# Reading a Binder Interface on Tubby C 2, One Change at a Time

The target is Tubby C 2, from Eubacteriales. The surface the binder covers is largely greasy and aromatic: Phe60, Ile62 and Phe63 in one loop, Phe82, Ile84 and Phe85 in another, and Phe164 and Trp165 in a third. Positive charge borders it, from Arg61, Lys79, Arg81 and Arg86. All structures and binding outcomes here are computed by a prediction model; none is measured.

Target sequence: MSRFLIKQRVFSWTDTYYVYDEAGNPILFIKADWLSLGHRIRVFDNSTGEEIGIIQEKIFRIFKEFEISINGYSQGIIKQRFSIFRPVYDIDYRGWHLEGDFMEWNYDIFEGDRMVVRINKELFRWGDTYVIDVYYPEDDLPAIMIAIAMDAAKCSSDEQRNTFW

The binder is a minibinder, and its first two helices make the interface. On helix 1, Met4, Ile7 and Leu11 lie against the target's Ile62, Phe82, Ile84 and Phe164, while Ala14 and Lys18 sit by Phe85. On helix 2, Val26 and Leu29 also cover Phe85, Phe36 and Val40 reach Phe82, and Asp44 and Asp45 pair with the target's basic residues.

Starting binder sequence: SRIMRQINEVLKLARRVKRAGDKDAVRELEESAQPFTDAVNALDDADDDDDDDDELEKLLEEYEEAFLEAMDVVQSILRRQASQ

Predicted complex (target, then binder):
């Protein structure tokens, strides 16, 4: 089981931030770009400087959709689903499904009956922190990127409240 | 587009139902309008490659029926709230 940390202030889509390991070492560098057509989040290995992943908003959709790519290969999609009173989000990656309250950053991700990711908001000395617990090491990068994409989808949903909800 | 205006109309009326503070009415609307929710999501899922025009037309027909039913339900709830 691996643990990763992201600071709560990730809602700034023109900013950069880090993902930390449990010891507090920055392991990923994240650059969000809201100035392009469609939002784009680039993920870099902090030790090599190499870009290893992209989260790309798809344009021309009724509802928000983000595609996740690792090393140039599409892995999955985070998609907003219509609901009368509040938006719901689906994960299209390896049959993963979410249980819990993603709007409060308190949710689990399952592959069938197997828990693969746990996400919680916890209080740390340096402010509110999102904790990502990944149960299987092959899922470390996908899980981190899905958590970032879920946050991106949540931020876009808040903007849509002035239009739809 | 027409569909976007229709969705927005349902949502505006749904917000009126919610503002009354009646949690039973909110649950009733969510449950009764589930076909509308499903139909909107089915249209959003429709592939742009349009391999089967008959399938898209069927989805549009199902949407139209679900929209009318959702409007009937939400308006019925609002009338009952106004009579309280």
């Amino acid at each position: 089981m691996s643990r990763f940390l992201i600071k709560q202030r990730v809602f700034s889509w023109t900013d950069t931030y880090y993902v930390y390991d449990e010891a507090g070492n920055p392991i990923l560098f994240i650059k969000a770009d809201w100035l392009s057509l469609g939002h784009r989040i680039r993920v870099f290995d902090n030790s090599t400087g190499e870009e290893i992943g992209i989260i790309q908003e798809k344009i021309f959709r009724i509802f928000k959709e983000f595609e996740i790519s690792i090393n140039g290969y599409s892995q999955g999609i985070i998609k907003q689903r219509f609901s009368i009173f509040r938006p719901v989000y689906d994960i299209d990656y390896r049959g993963w499904h979410l249980e819990g309250d993603f709007m409060e950053w308190n949710y689990d991700i399952f592959e069938g009956d197997r828990m693969v990711v746990r996400i919680n908001k916890e209080l740390f000395r340096w402010g509110d922190t999102y904790v990502i617990d990944v149960y299987y090491p092959e899922d470390d990068l996908p899980a981190i990127m899905i958590a970032i994409a879920m946050d991106a989808a949540k931020c876009s949903s808040d903007e849509q409240r002035n239009t739809f909800w | 587009s027409r569909i976007m205006r229709q969705i927005n109309e349902v949502l505006k009326l749904a917000r009126r139902v919610k503002r009354a503070g009646d949690k039973d009415a909110v649950r009733e609307l969510e449950e009764s309008a589930q076909p509308f929710t499903d139909a909107v999501n089915a249209l959003d899922d429709a592939d742009d490659d349009d391999d089967d025009d008959d399938e898209l037309e069927k989805l549009l027909e199902e949407y139209e029926e679900a929209f009318l039913e959702a409007m009937d339900v939400v308006q019925s709830i609002l009338r009952r709230q106004a009579s309280q």

Each variant below is compared with the working design, the best one so far. Try to answer each question before reading on.

## 1. Leu11Lys/Asp45Tyr

Leu11, on helix 1, touches the target's Phe82, Ile84 and Phe164. Asp45, on helix 2, forms salt bridges with Lys79 and Arg81. What consequence does Leu11Lys/Asp45Tyr have for the binding of the binder to the target?

Prediction: None to speak of; binding is about unchanged, and the working design stays as it was. Lys11 keeps only Phe82, and Tyr45 finds no steady partner. The lost contacts would suggest a penalty, so they do not explain this result.

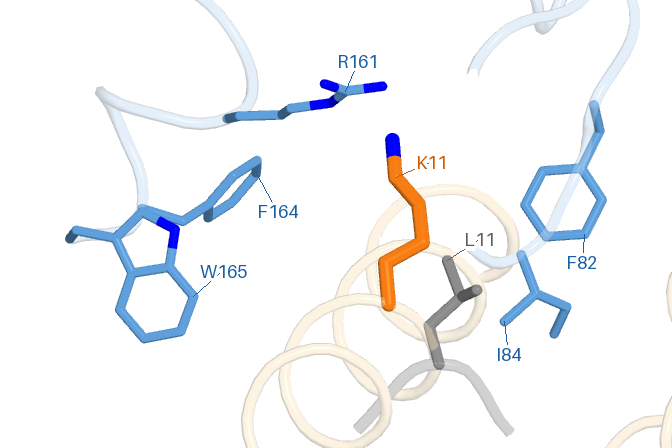
Close-up of Leu11Lys, with the old side chain in gray, the new one in orange and target residues Phe82, Ile84, Arg161, Phe164 and Trp165 in blue. Each close-up shows one of several predicted models, with close polar atoms joined by dashes; the discussion ignores those that don't recur across predictions.

## 2. Leu11Glu/Leu29Asp

Leu11 still spans Phe82, Ile84 and Phe164, and Leu29, on helix 2, covers the target's Phe85. Would Leu11Glu/Leu29Asp leave the binder binding the target any differently from the working design?

Prediction: Yes, more weakly, so the working design is kept. Glu11 holds only Phe82, Asp29 just grazes Phe85, and Met4 loses Ile62. Two acids replacing greasy side chains on an aromatic surface probably cost burial, though the variant cannot divide the blame.

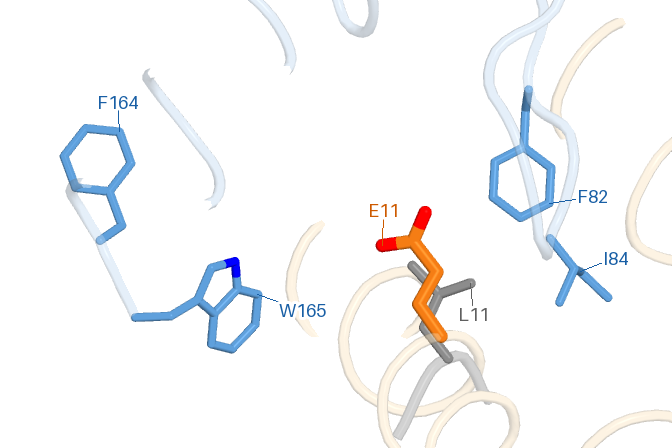
Close-up of Leu11Glu, with target residues Phe82, Ile84, Phe164 and Trp165.

## 3. Val40Leu/Asp48Gly

Val40, on helix 2, sits against the target's Phe63 and Phe82. Asp48, further along that helix, has no steady target contact. How does Val40Leu/Asp48Gly look for binding?

Prediction: Promising: binding improves, and both changes enter the working design. Leu40 keeps the same two phenylalanines, Gly48 comes lightly near Arg61, and Leu43 gains Ile62 while Met4 loses it. The larger nonpolar side chain at 40 may fill the space between the rings better, but the part played by Gly48 is not separated.

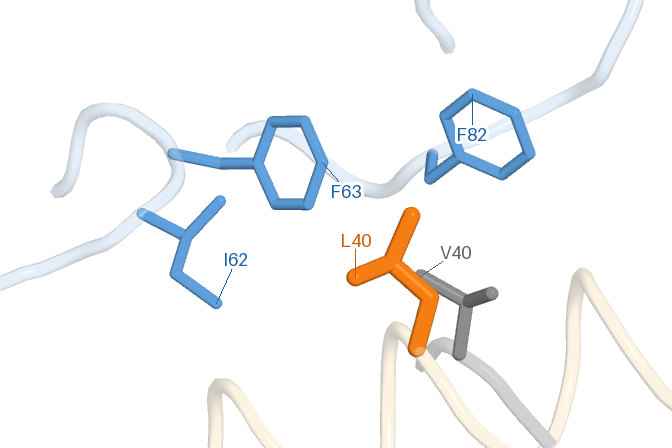
Close-up of Val40Leu, with target residues Ile62, Phe63 and Phe82.

## 4. Arg15Lys/Gly48Gln

In the working design Arg15, on helix 1, has no steady target contact, and Gly48 only brushes Arg61. What consequence does Arg15Lys/Gly48Gln have for the binding of the binder to the target?

Prediction: Almost none; binding is about the same, and neither change is carried forward. Lys15 comes only slightly near Trp165. Gln48 lies along Arg61 and hydrogen-bonds to Glu65, while Leu43 lets go of Ile62. The polar gain may be offset by that greasy loss.

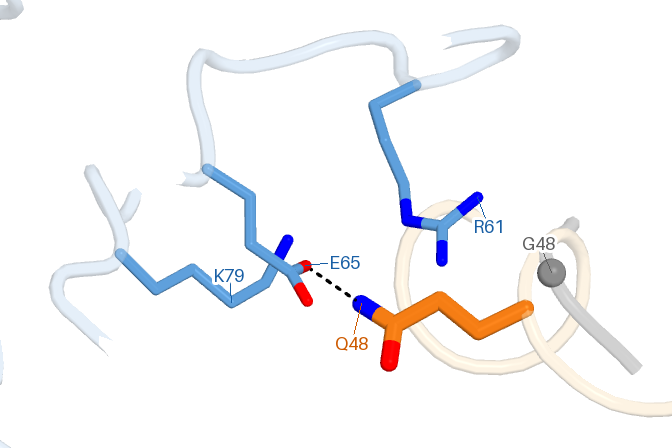
Close-up of Gly48Gln, with target residues Arg61, Glu65 and Lys79.

## 5. Asn8His/Lys18Arg

Both residues are on helix 1. Asn8 lightly meets the target's Phe164, and Lys18 lies over Phe85. Would Asn8His/Lys18Arg leave the binder binding the target any differently from the working design?

Prediction: No, essentially no differently, and the working design stands. His8 now rests on Phe164 and its side chain hydrogen-bonds to the backbone of Thr163. Arg18 keeps Phe85 and bonds to its backbone. Leu43 again loses Ile62, which may offset these gains.

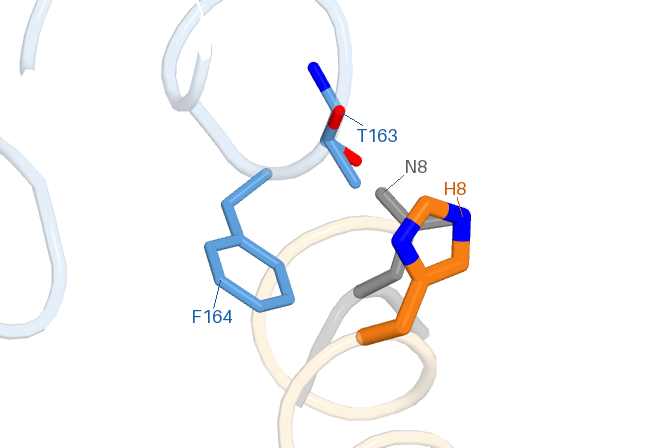
Close-up of Asn8His, with target residues Thr163 and Phe164.

## 6. Leu11Val

Leu11 remains in the working design, touching Phe82, Ile84 and Phe164. How does Leu11Val, a single change, look for binding?

Prediction: Promising: binding improves, and Val11 joins the working design. It keeps Phe82 and Phe164 and trades Ile84 for Trp165. Nearby, Asn8 settles onto Phe164, although Leu43 loses Ile62 and Lys18 comes close to the like-charged Arg86. A smaller side chain that is still nonpolar probably lets helix 1 sit better against the aromatic residues.

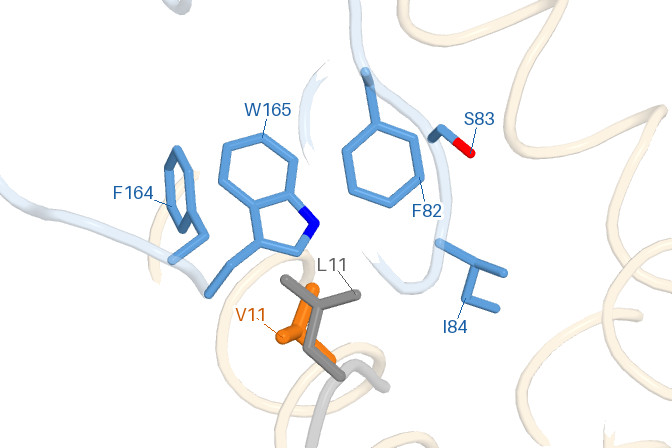
Close-up of Leu11Val, with target residues Phe82, Ser83, Ile84, Phe164 and Trp165.

## 7. Met4Leu/Ala33Phe

Met4, near the start of helix 1, lies on the target's Phe164. Ala33, on helix 2, is just within reach of Ile84. What consequence does Met4Leu/Ala33Phe have for the binding of the binder to the target?

Prediction: Binding becomes weaker, so the working design is unchanged. Leu4 gives up Phe164 for a faint touch on Ile62. Phe33 covers Ile84 more fully, but Leu29 loses that same residue. The bulky ring may be displacing its neighbor, though either change could be responsible.

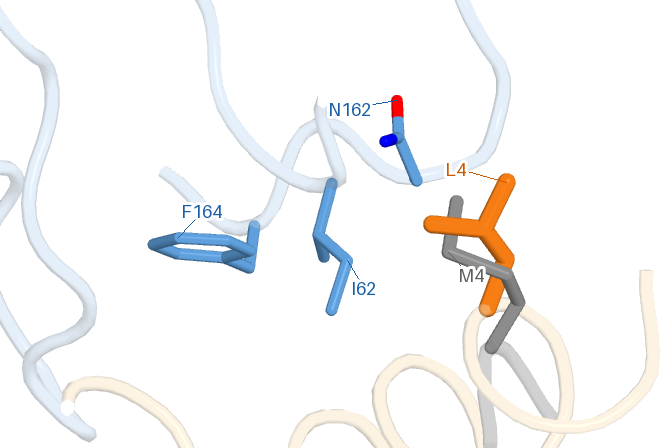
Close-up of Met4Leu, with target residues Ile62, Asn162 and Phe164.

## 8. Phe36Asn/Asn41Ile

On helix 2, Phe36 stacks its bulk against the target's Phe82. Asn41 lies beside Arg81 and Phe82, and its side chain hydrogen-bonds to the backbone of Phe82. Would Phe36Asn/Asn41Ile leave the binder binding the target any differently from the working design?

Prediction: Yes, more weakly, and neither change is kept. Asn36 and Ile41 retain only marginal contact, and the hydrogen bond is gone. Asp45 gains a salt bridge with Lys79, but Asp44 leaves Ile62. The pair puts a polar group where a greasy one was and a greasy one where a polar one was, a likely mismatch at both places.

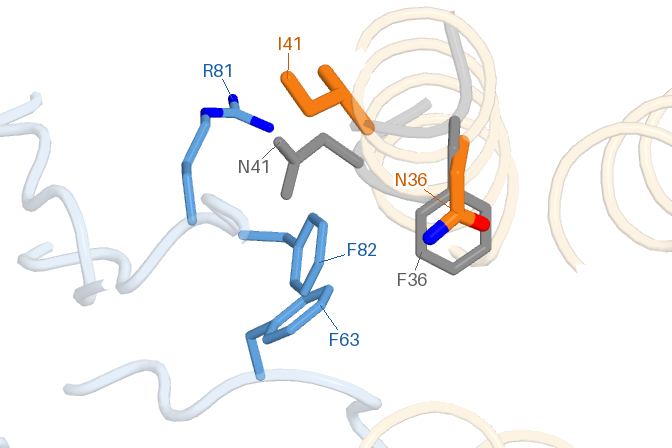
Close-up of Asn41Ile and Phe36Asn, with target residues Phe63, Arg81 and Phe82.

## 9. Phe36Val/Asp44Pro

Phe36 again covers Phe82. Asp44, on helix 2, touches Ile62 and Phe63, forms a salt bridge with Lys79, and hydrogen-bonds through its side chain to the backbone of Ile62. How does Phe36Val/Asp44Pro look for binding?

Prediction: Very poor; binding deteriorates greatly, and the working design is retained. Val36 still meets Phe82, but Pro44 has no steady contact, and Asn8 and Asn41 lose theirs with Phe164 and Phe82. Proline carries no charge to pair with Lys79 and tends to disrupt a helix, which likely matters here, though Phe36Val may contribute.

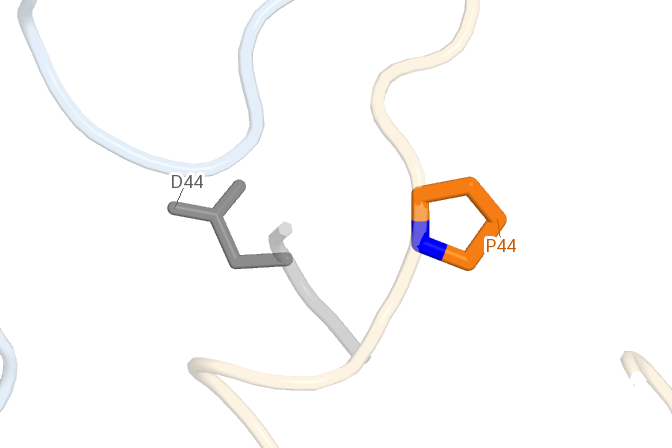
Close-up of Asp44Pro, with the old binder laid onto the new pose; no target residue is close enough to be drawn.

## 10. Lys18Trp

Lys18, on helix 1, lies over the target's Phe85, with its charge near that of Arg86. What consequence does Lys18Trp have for the binding of the binder to the target?

Prediction: Little or none; binding is about unchanged, and Lys18 stays. Trp18 also covers Phe85 and removes the like-charge approach to Arg86. This position seems to accept either a long basic side chain or a large aromatic one.

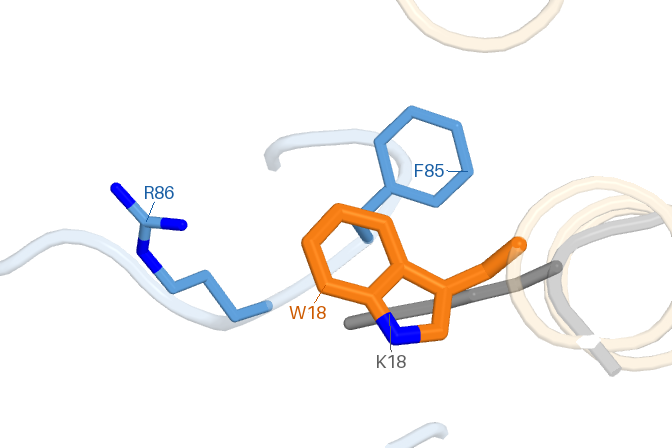
Close-up of Lys18Trp, with target residues Phe85 and Arg86.

## 11. Ala14Leu

Ala14, in the middle of helix 1, sits directly against the target's Ile84 and Phe85. Would Ala14Leu leave the binder binding the target any differently from the working design?

Prediction: Yes, far more weakly, so Ala14 is kept. Leu14 touches the same two residues, but Asn8 loses Phe164 and Arg15 loses its hydrogen bond to that residue's backbone. The likely reason is size: the larger side chain may push helix 1 away from its neighboring contacts.

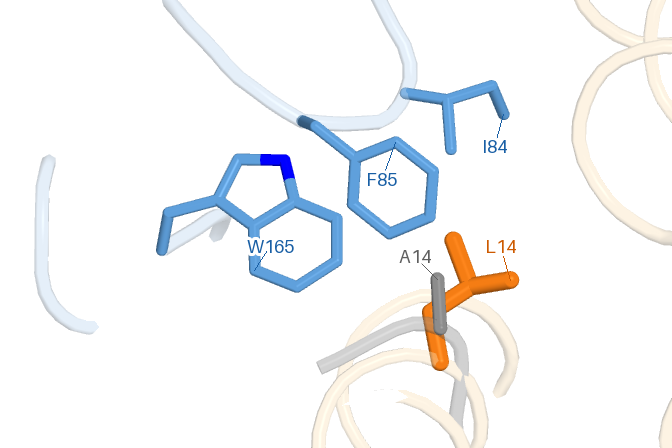
Close-up of Ala14Leu, with target residues Ile84, Phe85 and Trp165.

## 12. Asp45Glu

Asp45, on helix 2, is only lightly in touch with the target's Lys79 in the working design. How does Asp45Glu look for binding?

Prediction: Unremarkable, with binding about unchanged; Asp45 remains. Glu45 shifts to an equally light touch on Arg61. The negative charge is preserved and neither residue is firmly engaged, so a small effect is reasonable.

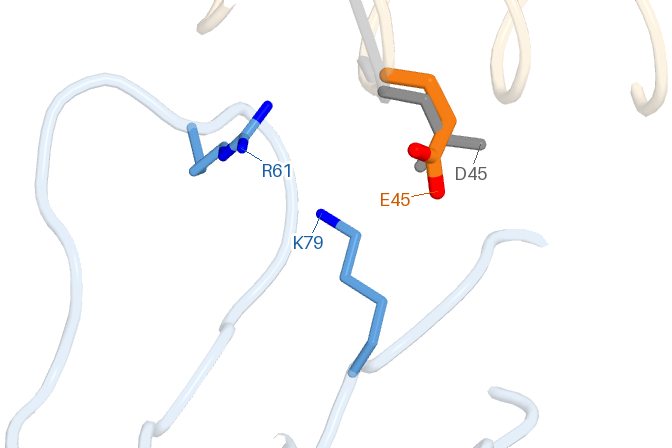
Close-up of Asp45Glu, with target residues Arg61 and Lys79.

## 13. Lys18Arg/Leu40Ile

Lys18 still covers Phe85 near Arg86, and Leu40, on helix 2, rests on Phe63 and Phe82. What consequence does Lys18Arg/Leu40Ile have for the binding of the binder to the target?

Prediction: Binding becomes weaker, and the working design stays as it was. Arg18 adds a side-chain hydrogen bond to the backbone of Phe85, and Ile40 touches the same phenylalanines as before. The contacts do not explain the loss. Lys18Arg was also part of the neutral fifth variant, which makes Leu40Ile the likelier cause without proving it.

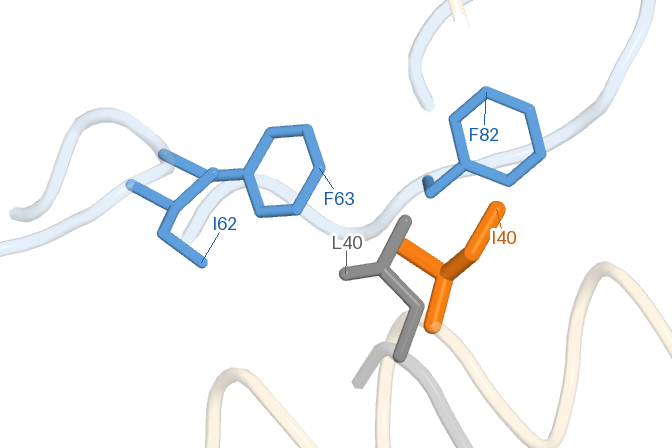
Close-up of Leu40Ile, with target residues Ile62, Phe63 and Phe82.

## 14. Ala14Met

Ala14 is in place again, against Ile84 and Phe85. Would Ala14Met leave the binder binding the target any differently from the working design?

Prediction: Yes, more weakly, so Ala14 remains. Met14 adds Trp165 to the two residues already touched, yet Asn8 loses Phe164 and Leu29 loses Ile84. As with leucine here, extra size probably costs more in the surroundings than it gains locally.

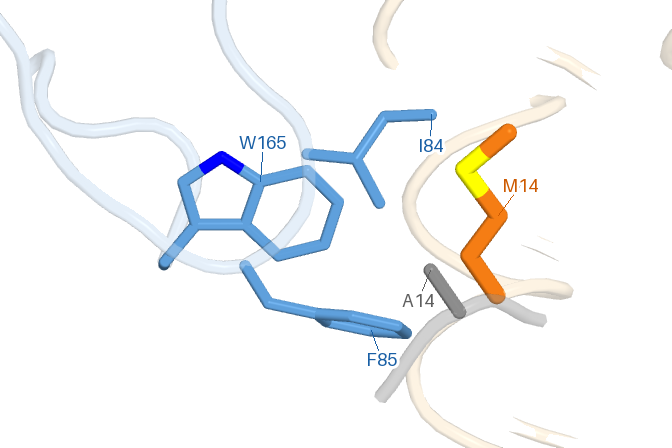
Close-up of Ala14Met, with target residues Ile84, Phe85 and Trp165.

## 15. Met4Asn/Asp47Met

Met4, on helix 1, lies on Phe164. Asp47, toward the end of helix 2, has no steady target contact. How does Met4Asn/Asp47Met look for binding?

Prediction: Promising: binding improves, and both changes enter the working design. Asn4 stays against Phe164, and Met47 now covers Ile62. A nonpolar side chain beside isoleucine is a plausible source of the gain, but the effect of Asn4 is not isolated.

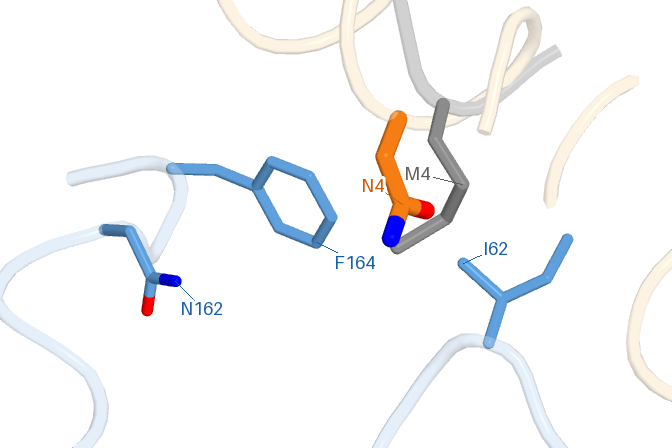
Close-up of Met4Asn, with target residues Ile62, Asn162 and Phe164.

## The design that results

The last working design is the best overall, and its predicted binding is far stronger than the starting binder's. It carries Met4Asn, Leu11Val, Val40Leu, Asp47Met and Asp48Gly.

Final binder sequence: SRINRQINEVVKLARRVKRAGDKDAVRELEESAQPFTDALNALDDAMGDDDDDDELEKLLEEYEEAFLEAMDVVQSILRRQASQ

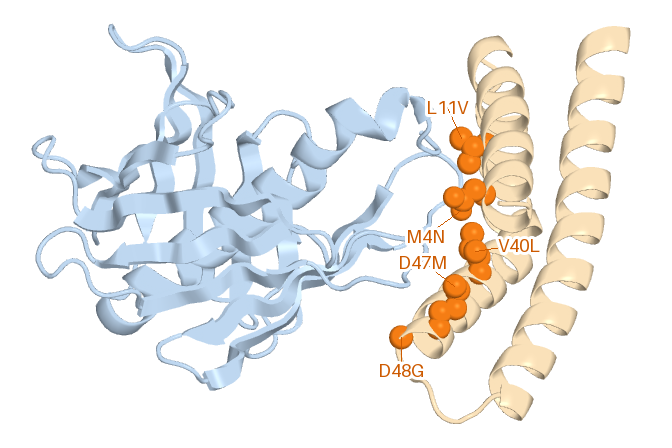
The whole final complex, with the target in pale blue, the binder in pale orange and the side chains that differ from the start as orange spheres.

## What this target wants from a binder

The predictions favor a compact, nonpolar helix 1 against the aromatic loops. Position 14 is the clearest case: alanine suits it, and both larger side chains tried there are predicted to weaken binding. At position 11, valine is preferred to leucine. Glutamate there appears only in a weaker pair, and lysine in a neutral one.

On helix 2, the predictions favor leucine at 40, over Phe63 and Phe82, although valine and isoleucine were each compared alongside a second change. Phe36 and Asn41 are best kept, one for its greasy cover of Phe82 and the other for its hydrogen bond to that residue's backbone. Asp44 suits Lys79 and the backbone of Ile62. Methionine at 47 adds nonpolar cover on Ile62, and it arrived together with asparagine at 4.

Positions 18 and 45 look tolerant, so they offer less to gain. What to avoid is bulk at 14, proline at 44 and, more tentatively, acids at 11 and 29, where the target is greasy. A new contact is not enough by itself: several variants gain one while neighboring residues lose theirs.